# Fitting a minibinder to a Bacillota 4Fe-4S domain protein

The surface this binder covers is a greasy patch of methionine and leucine on a helix, bordered by a short strand, loops and positively charged side chains. It belongs to a 4Fe-4S Mo/W bis-MGD-type domain-containing protein from Bacillota, and the sequence here may be just one domain of it.

Target sequence: MTCIVCPNGCRLTVTGTGENIQVEGALCKKGIDFAVNELTRPMRSLTSTVRTVFPDMPRLPVKTRGEIPKGNMLDAMKIIRRALVTERLKTGDVVIKDVFGTDIVATATM

Starting minibinder, 71 residues: SEDDEVIEDFIVVIRNDGDISEDQKEAYIKMIKTKRGKRRLKKAYKKAEKKNLDSEAIYETIIEVIQELLR

Computed backbone of the complex, before any changes:
């Protein structure tokens, strides 16, 4: 890819995934940041809890089944915070459908 | 309270942030749980909401406030 951050137009070679992304050909740190942002739309899993109506387990542990965009993690927390479990669930049961591209599932049986 | 729930949201997101080292997560979460940290973060969050910043920008703002508090 070609960096557009400065007039040099550095030819960037990007390898790796996640935290091990390497950028070659950049003359400046801004070119490295540009390449990482263009090649990655950071996806993350979330592990949290959802409140329940059950006194013996007032909060049910949950996780994303897949991953969500990092930029939506606070939005996802707002949805999780508003949710309420009113039925006994088992590990793997869907608690919330389709939160930024993934279901939220229970990680414990109640 | 609702404001305290937002603080807990930040903590959960920080725990799940793969771009932050485990040592940094520990330091950030410790700061957030202080009275000073909570007050500063709630203020920053309310200001960001009034400016209609999106969640990504809000999170980046919160991280900057934590880093400033830790200096």
């Amino acid at each position: 890819m070609t960096c557009i951050v400065c007039p040099n137009g550095c030819r960037l070679t990007v390898t790796g995934t996640g935290e091990n992304i390497q950028v070659e050909g950049a003359l400046c740190k801004k070119g490295i940041d540009f390449a990482v942002n263009e090649l990655t739309r950071p996806m993350r899993s979330l592990t949290s809890t959802v409140r329940t109506v059950f006194p013996d387990m007032p909060r049910l542990p949950v996780k994303t089944r897949g991953e969500i965009p990092k930029g939506n993690m606070l939005d996802a927390m707002k949805i999780i915070r508003r949710a309420l479990v009113t039925e006994r669930l088992k590990t793997g049961d869907v608690v919330i459908k389709d939160v930024f591209g993934t279901d939220i599932v229970a990680t414990a049986t109640m | 309270s609702e404001d305290d729930e937002v603080i807990e949201d930040f903590i959960v997101v920080i725990r799940n942030d793969g771009d932050i080292s485990e040592d940094q997560k520990e330091a950030y979460i410790k700061m957030i749980k202080t009275k000073r940290g909570k007050r500063r973060l709630k203020k920053a969050y309310k200001k960001a909401e009034k400016k209609n910043l999106d969640s990504e920008a809000i999170y980046e703002t919160i991280i900057e406030v934590i880093q400033e508090l830790l200096r």

At the start, the binder's first helix lies across target Met73, Leu74, Met77 and Arg81. The following loop meets target Arg44 and Lys70, and the fourth helix sits beside target Gly71, Leu74 and Asp75. All structures and binding outcomes here come from computation, not measurement. Each candidate is built from the running best and compared with it.

## p.Phe10Ile and p.Glu60Lys

Q: Tighter or looser binding after p.Phe10Ile and p.Glu60Lys?

A: Tighter, by prediction. In the first helix, Phe10 rests on target Leu74, which the smaller Ile10 only grazes. In the fourth, Lys60 forms a salt bridge with target Glu38, where Glu60 has no steady partner. The binder shifts, and its Ile58 loses its packing against Leu74. The charge reversal plausibly helps, but neither swap is tested alone. Both carry forward.

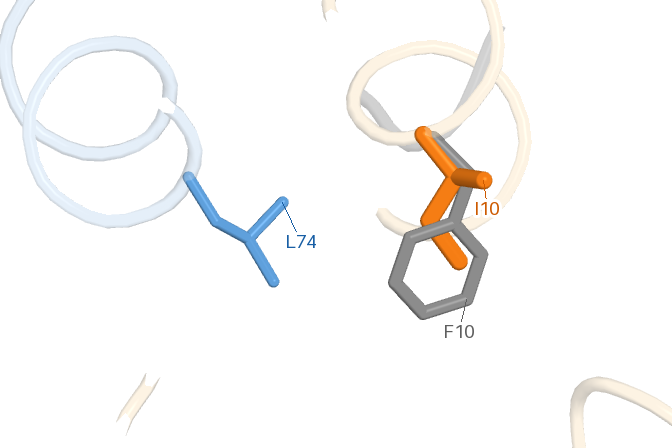
p.Phe10Ile beside target Leu74, with the old binder laid onto the new pose, the old side chain gray, the new one orange and the target blue. Dashes in these pictures mark polar contacts in a single prediction; the text counts only contacts that most of the models share.

## p.Glu5Trp, p.Asp9Val, p.Glu56His and p.Gln67Trp

Q: True or false: compared with the running best, p.Glu5Trp, p.Asp9Val, p.Glu56His and p.Gln67Trp change binding very little?

A: False; predicted binding deteriorates. Trp5 and Val9 still touch target Arg81, but the first helix loses its salt bridges there. In the fourth helix, His56 replaces a like-charge encounter with target Glu38 by a hydrogen bond, and Trp67 trades hydrogen bonds to the target backbone for packing around Cys6. The lost charge pairing may outweigh these gains.

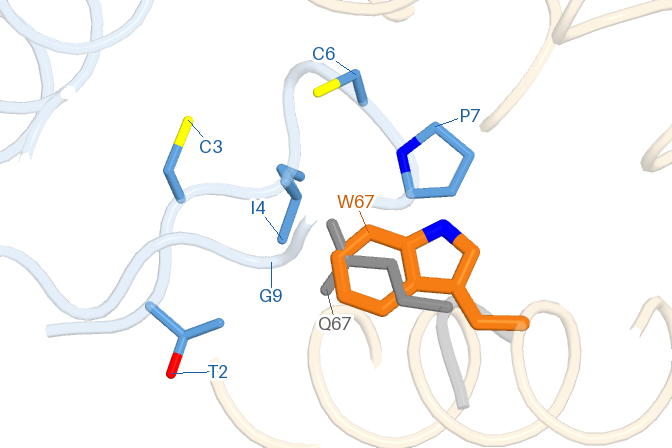
p.Gln67Trp near target Cys3, Ile4, Cys6 and Gly9.

## p.Asp19Ile and p.Ser21Val

Q: Which word fits binding with p.Asp19Ile and p.Ser21Val: stronger or weaker?

A: Much weaker, as modelled. In the binder's loop, Asp19 pairs with target Arg44 and Lys70, whereas uncharged Ile19 leans on target Phe34 and Asn37. Binder Asp17 also loses Lys70. Val21 gains packing and a backbone hydrogen bond with target Val5, apparently too little to replace the salt bridges.

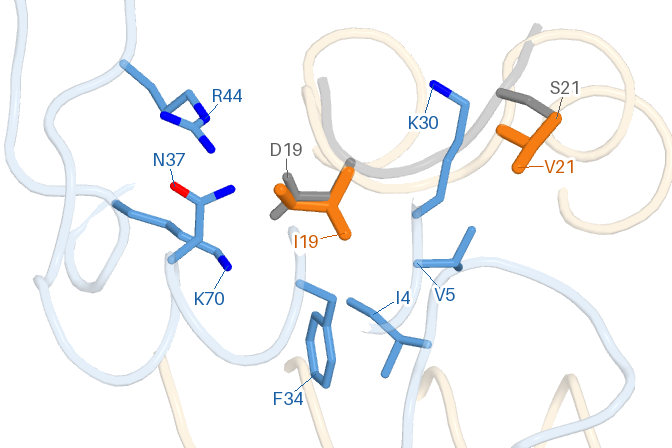
p.Asp19Ile and p.Ser21Val among target Val5, Phe34, Asn37, Arg44 and Lys70.

## p.Gly18Asp, p.Glu64Lys and p.Arg71Gln

Q: Do p.Gly18Asp, p.Glu64Lys and p.Arg71Gln cost us anything in binding?

A: No, the candidate gains predicted binding. Loop residue Gly18 hardly reaches target Arg44, while Asp18 lies against it and forms a salt bridge. Near the binder's end, Lys64 and Gln71 give up only glancing contacts. The new charge pair is the likeliest explanation, though it is not isolated. All three swaps join the running best.

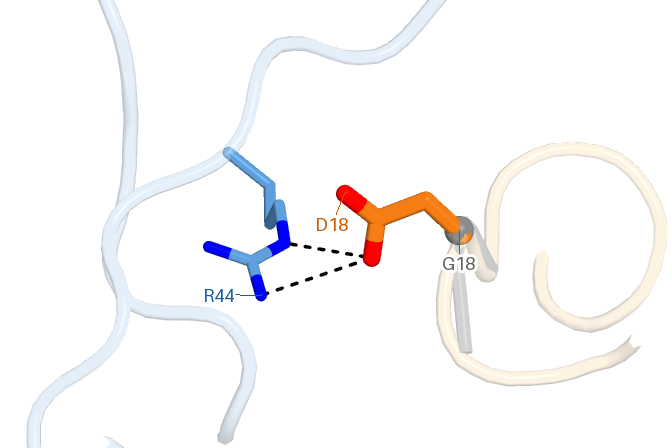
p.Gly18Asp beside target Arg44, with the old binder laid onto the new pose.

## p.Val13Leu, p.Asp19Glu and p.Glu56Asn

Q: Tighter or looser after p.Val13Leu, p.Asp19Glu and p.Glu56Asn?

A: Far looser, the prediction says. In the running best, Val13 sits on target Met73 and Leu74, Asp19 pairs with target Arg44 and Lys70, and Glu56 touches target Gly71. The candidate has no reliable placement, so its contacts are unknown. Leucine may crowd a spot that suits valine, but that is a guess.

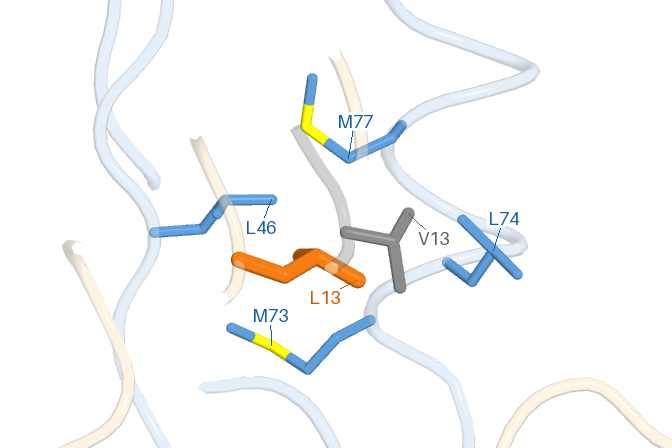
p.Val13Leu with target Leu46, Met73, Leu74 and Met77.

## p.Glu5Ser, p.Asp9Gly, p.Asp19Gln and p.Tyr59His

Q: True or false: p.Glu5Ser, p.Asp9Gly, p.Asp19Gln and p.Tyr59His leave binding much as it is?

A: False; computed binding deteriorates sharply. No trustworthy pose emerges. The swaps remove acids that pair with target Arg81, Arg44 and Lys70, and flexible glycine may also destabilize the first helix. Binder Tyr59 has no steady contact to lose at this stage.

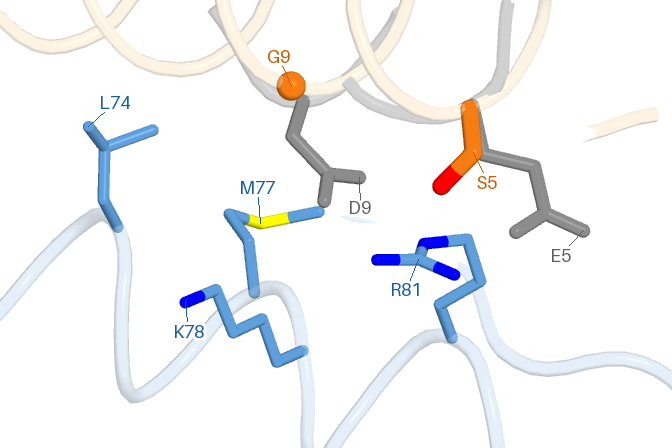
p.Asp9Gly and p.Glu5Ser near target Met77 and Arg81, with the candidate laid onto the earlier pose.

## p.Asn16Leu and p.Asp18Asn

Q: Pick the word for binding with p.Asn16Leu and p.Asp18Asn: stronger or weaker?

A: Weaker, by a wide predicted margin. Asn16, in the first helix, nestles against target Leu46 and Met73 and hydrogen-bonds to the backbone of target Thr47. Leucine's side chain cannot make that bond, and Asn18 lacks the charge that attracts target Arg44. Either loss could matter, but the candidate's pose is too uncertain to tell.

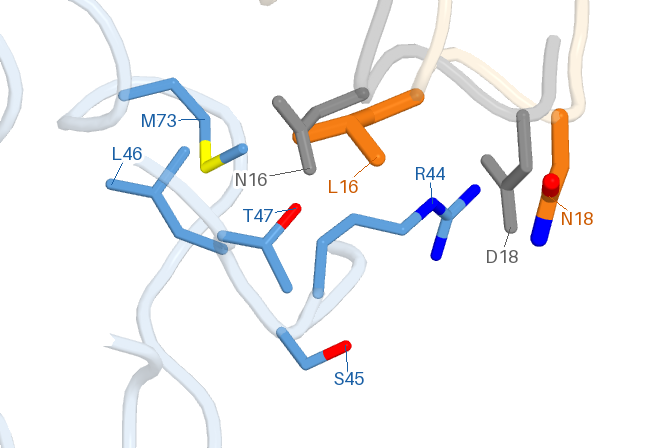
p.Asn16Leu and p.Asp18Asn with target Arg44, Leu46, Thr47 and Met73.

## p.Asn16Tyr, p.Asp18Glu and p.Ile58Val

Q: Is there a binding cost to p.Asn16Tyr, p.Asp18Glu and p.Ile58Val?

A: Yes, a large one in the model. Tyr16 still meets target Leu46 and hydrogen-bonds to Thr47, but lacks asparagine's contact with Met73. Glu18 keeps the bridge to target Arg44, and Val58, like isoleucine, only brushes target Leu74. Binder Tyr45 even gains a hydrogen bond to target Lys78. These contacts do not explain so large a drop.

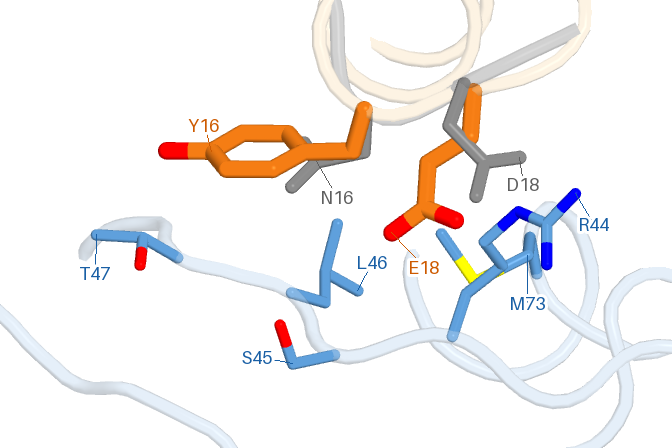
p.Asn16Tyr and p.Asp18Glu near target Arg44, Leu46 and Thr47, with the old binder laid onto the new pose.

## p.Asn16Thr, p.Asp19Glu, p.Glu56Arg and p.Ile58Leu

Q: Tighter or looser with p.Asn16Thr, p.Asp19Glu, p.Glu56Arg and p.Ile58Leu?

A: Much looser binding is expected. The candidate cannot be placed with confidence. Threonine is polar, but it branches close to the backbone and may not reach target Thr47 as Asn16 does. The other swaps alter residues facing target Arg44, Lys70, Gly71 and Leu74, so the cause stays open.

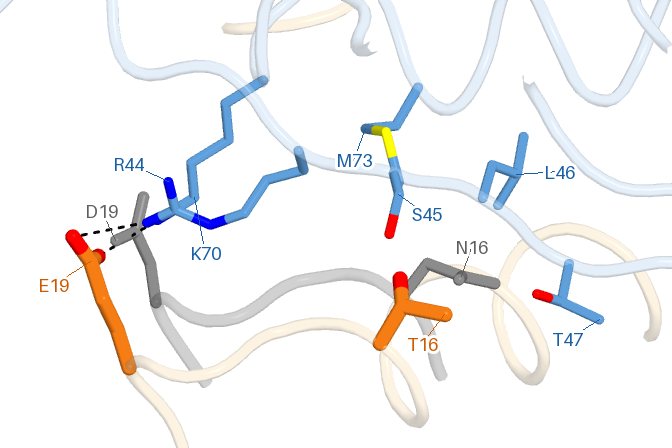
p.Asn16Thr and p.Asp19Glu with target Arg44, Thr47 and Lys70.

## p.Asp9Arg, p.Asn16Glu, p.Glu56Asn and p.Tyr59Trp

Q: True or false: p.Asp9Arg, p.Asn16Glu, p.Glu56Asn and p.Tyr59Trp make little difference to binding?

A: False; modelled binding falls steeply. Without a dependable pose, only the old contacts offer clues. Arg9 puts a positive charge where aspartate pairs with target Arg81, inviting repulsion, and Glu16 replaces the amide that bonds to target Thr47. The effects of the two fourth-helix swaps are unclear.

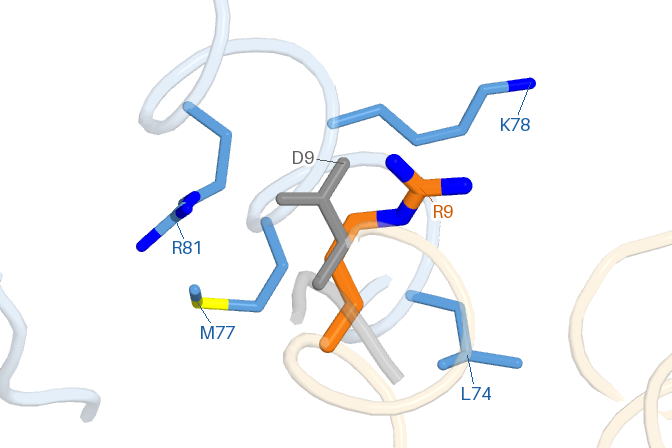
p.Asp9Arg with target Leu74, Met77, Lys78 and Arg81.

## p.Asp19Glu, p.Arg40Glu, p.Gln67Ala and p.Leu70Val

Q: Stronger or weaker: which describes binding with p.Asp19Glu, p.Arg40Glu, p.Gln67Ala and p.Leu70Val?

A: Stronger, as predicted. Asp19 bridges target Arg44 and Lys70; the longer Glu19 lies along Lys70 and pairs with it, leaving Arg44 to binder Asp18. Position 40 in the third helix and positions 67 and 70 in the fourth make no lasting target contact before or after. The loop's acids may now be better distributed, though the other swaps could act indirectly. All four carry forward.

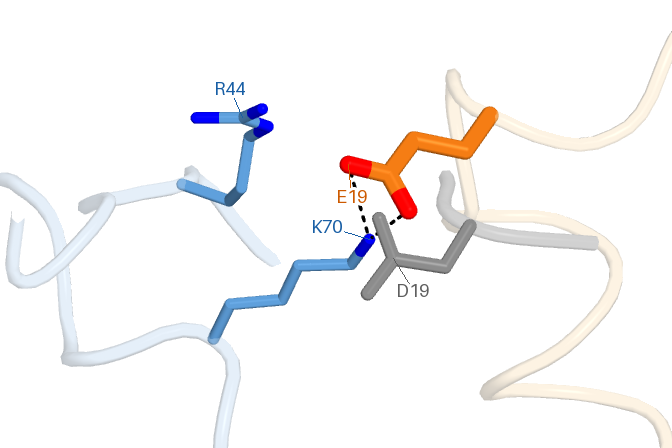
p.Asp19Glu with target Arg44 and Lys70.

## p.Asp9Asn, p.Val12Ile, p.Tyr45Glu and p.Lys60Leu

Q: Do we give up any binding with p.Asp9Asn, p.Val12Ile, p.Tyr45Glu and p.Lys60Leu?

A: Yes, much predicted binding is lost. Positions 9 and 12 still touch target Met77, but neutral Asn9 lets go of target Arg81, and binder Glu5 loses its bridge there too. Glu45 and Leu60 shed only faint contacts. Binder Glu19 gains a bridge to target Arg44, while binder Glu56 nears the like-charged target Glu38. Losing the Arg81 pairing seems the likeliest cause.

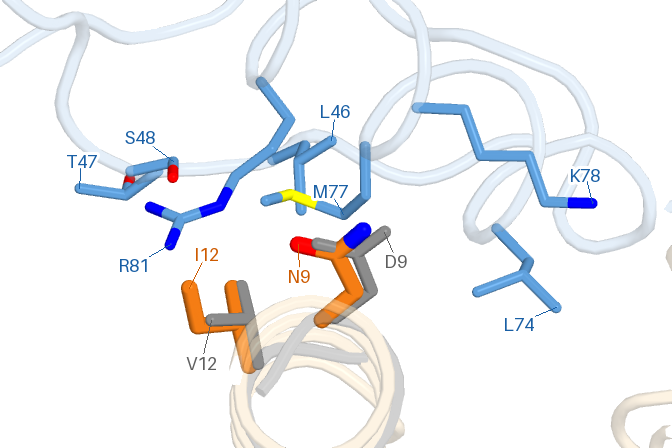
p.Asp9Asn and p.Val12Ile near target Met77 and Arg81, with the old binder laid onto the new pose.

## p.Asp18Phe and p.Glu19Asp

Q: Is binding tighter or looser after p.Asp18Phe and p.Glu19Asp?

A: Looser, by computation. Phe18 finds no steady partner, giving up aspartate's packing and salt bridge with target Arg44. Asp19 bridges target Arg44 and Lys70, though without glutamate's packing along the lysine. A shared acid seems to serve these residues less well than separate partners do.

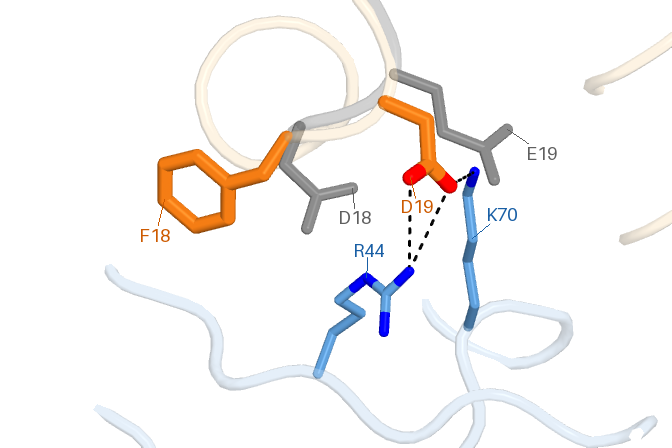
p.Asp18Phe and p.Glu19Asp with target Arg44 and Lys70.

## p.Ile10Val and p.Asp18Glu

Q: True or false: binding hardly changes with p.Ile10Val and p.Asp18Glu?

A: False; it is predicted to deteriorate. Val10 skims target Leu74 as isoleucine does, and Glu18 retains the packing and bridge with target Arg44. However, neighbouring binder Asp17 loses its bridge to target Lys70. The longer acid may disturb the loop's fit, although valine could also contribute.

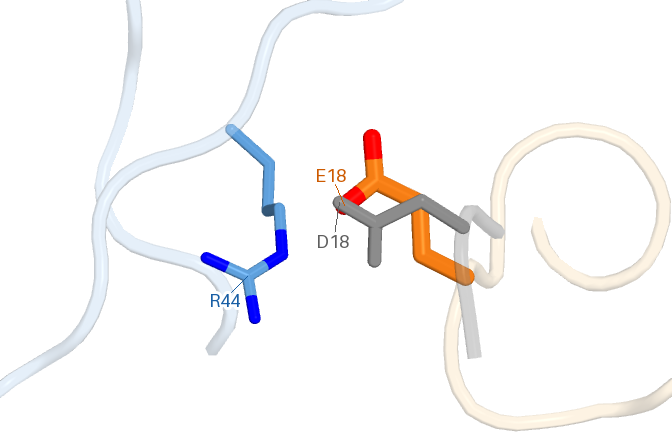
p.Asp18Glu beside target Arg44.

## p.Val13Ile and p.Asp18Asn

Q: Choose a word for binding with p.Val13Ile and p.Asp18Asn: stronger or weaker?

A: Far weaker, in the model. Ile13 keeps target Met73 and Leu74 and adds Met77, but Asn18 loses the bridge to target Arg44 and the binder shifts. Binder Asp17 parts from target Lys70, and binder Asp9 stops packing against target Arg81. Extra greasy contact and a new bridge from binder Glu19 to Arg44 apparently cannot compensate.

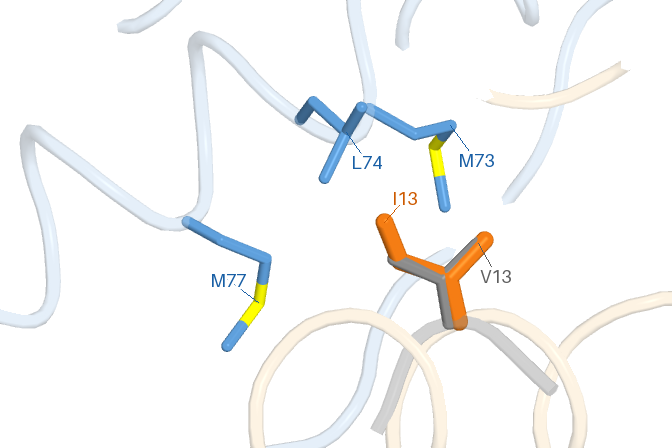
p.Val13Ile with target Met73, Leu74 and Met77.

## p.Asp9Glu and p.Asn16Ala

Q: Do p.Asp9Glu and p.Asn16Ala cost any binding?

A: Yes, the computed loss is large. No convincing pose is found. Glu9 keeps the charge that suits target Arg81 but changes its reach, while Ala16 cannot supply asparagine's hydrogen bond to target Thr47. Every candidate replacing Asn16 fares badly, which points to that position, although each carries other swaps.

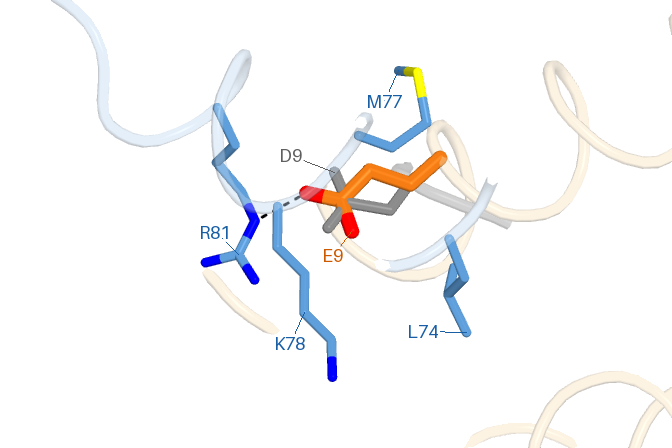
p.Asp9Glu with target Leu74, Met77, Lys78 and Arg81.

## p.Asp18Gly, p.Glu19Asp and p.Lys64Ala

Q: Tighter or looser after p.Asp18Gly, p.Glu19Asp and p.Lys64Ala?

A: Far looser, by prediction. The loop returns to its starting sequence: Gly18 scarcely meets target Arg44, and Asp19 bridges target Arg44 and Lys70, adding a hydrogen bond to Asn37. Ala64 gains only a faint touch on target Val5. Binder Glu56 pairs with target Arg41 but approaches the like-charged Glu38. The result again suggests that Asp18 matters.

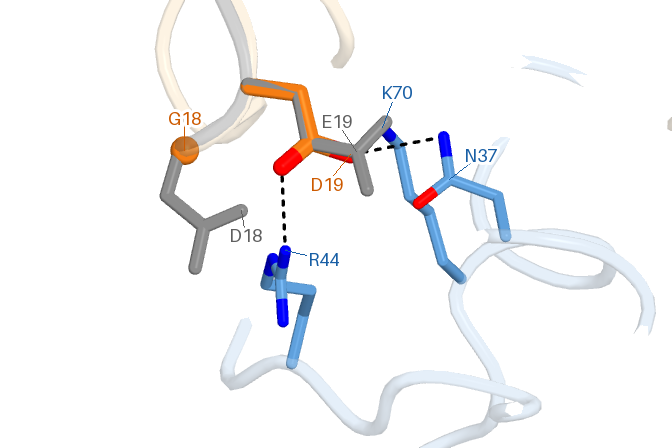
p.Asp18Gly and p.Glu19Asp near target Asn37, Arg44 and Lys70, with the old binder laid onto the new pose.

## The resulting design

The overall best carries p.Phe10Ile, p.Gly18Asp, p.Asp19Glu, p.Arg40Glu, p.Glu60Lys, p.Glu64Lys, p.Gln67Ala, p.Leu70Val and p.Arg71Gln. It is predicted to bind far better than the starting design, with a confidently modelled interface.

Final sequence: SEDDEVIEDIIVVIRNDDEISEDQKEAYIKMIKTKRGKRELKKAYKKAEKKNLDSEAIYKTIIKVIAELVQ

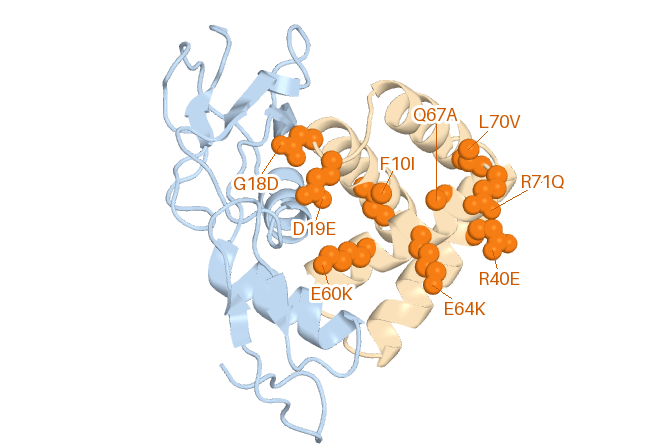
The whole final complex, with the target pale blue, the binder pale orange and side chains that differ from the start as orange spheres.

## What this target wants

The predictions favor acids facing the target's positive rim. Binder Glu5 and Asp9 pair with target Arg81, binder Asp18 with target Arg44, and binder Asp17 and Glu19 with target Lys70. Length seems to matter along with charge, since both candidates with Glu18 keep its salt bridge yet fall behind.

Between these charged sites, the favored design sets compact Val12 and Val13 on target Met73, Leu74 and Met77, and uses the small amide of Asn16 to bond to the backbone of target Thr47. From the fourth helix, polar Ser55 and Glu56 hydrogen-bond to target Asp75 and Asn37, respectively.

Because the swaps come in groups, lessons about single positions remain inferences. Within that limit, the predictions argue against removing the acids at binder positions 5, 9, 18 and 19, replacing Asn16, enlarging Val13, or trading salt bridges for extra hydrophobic contact.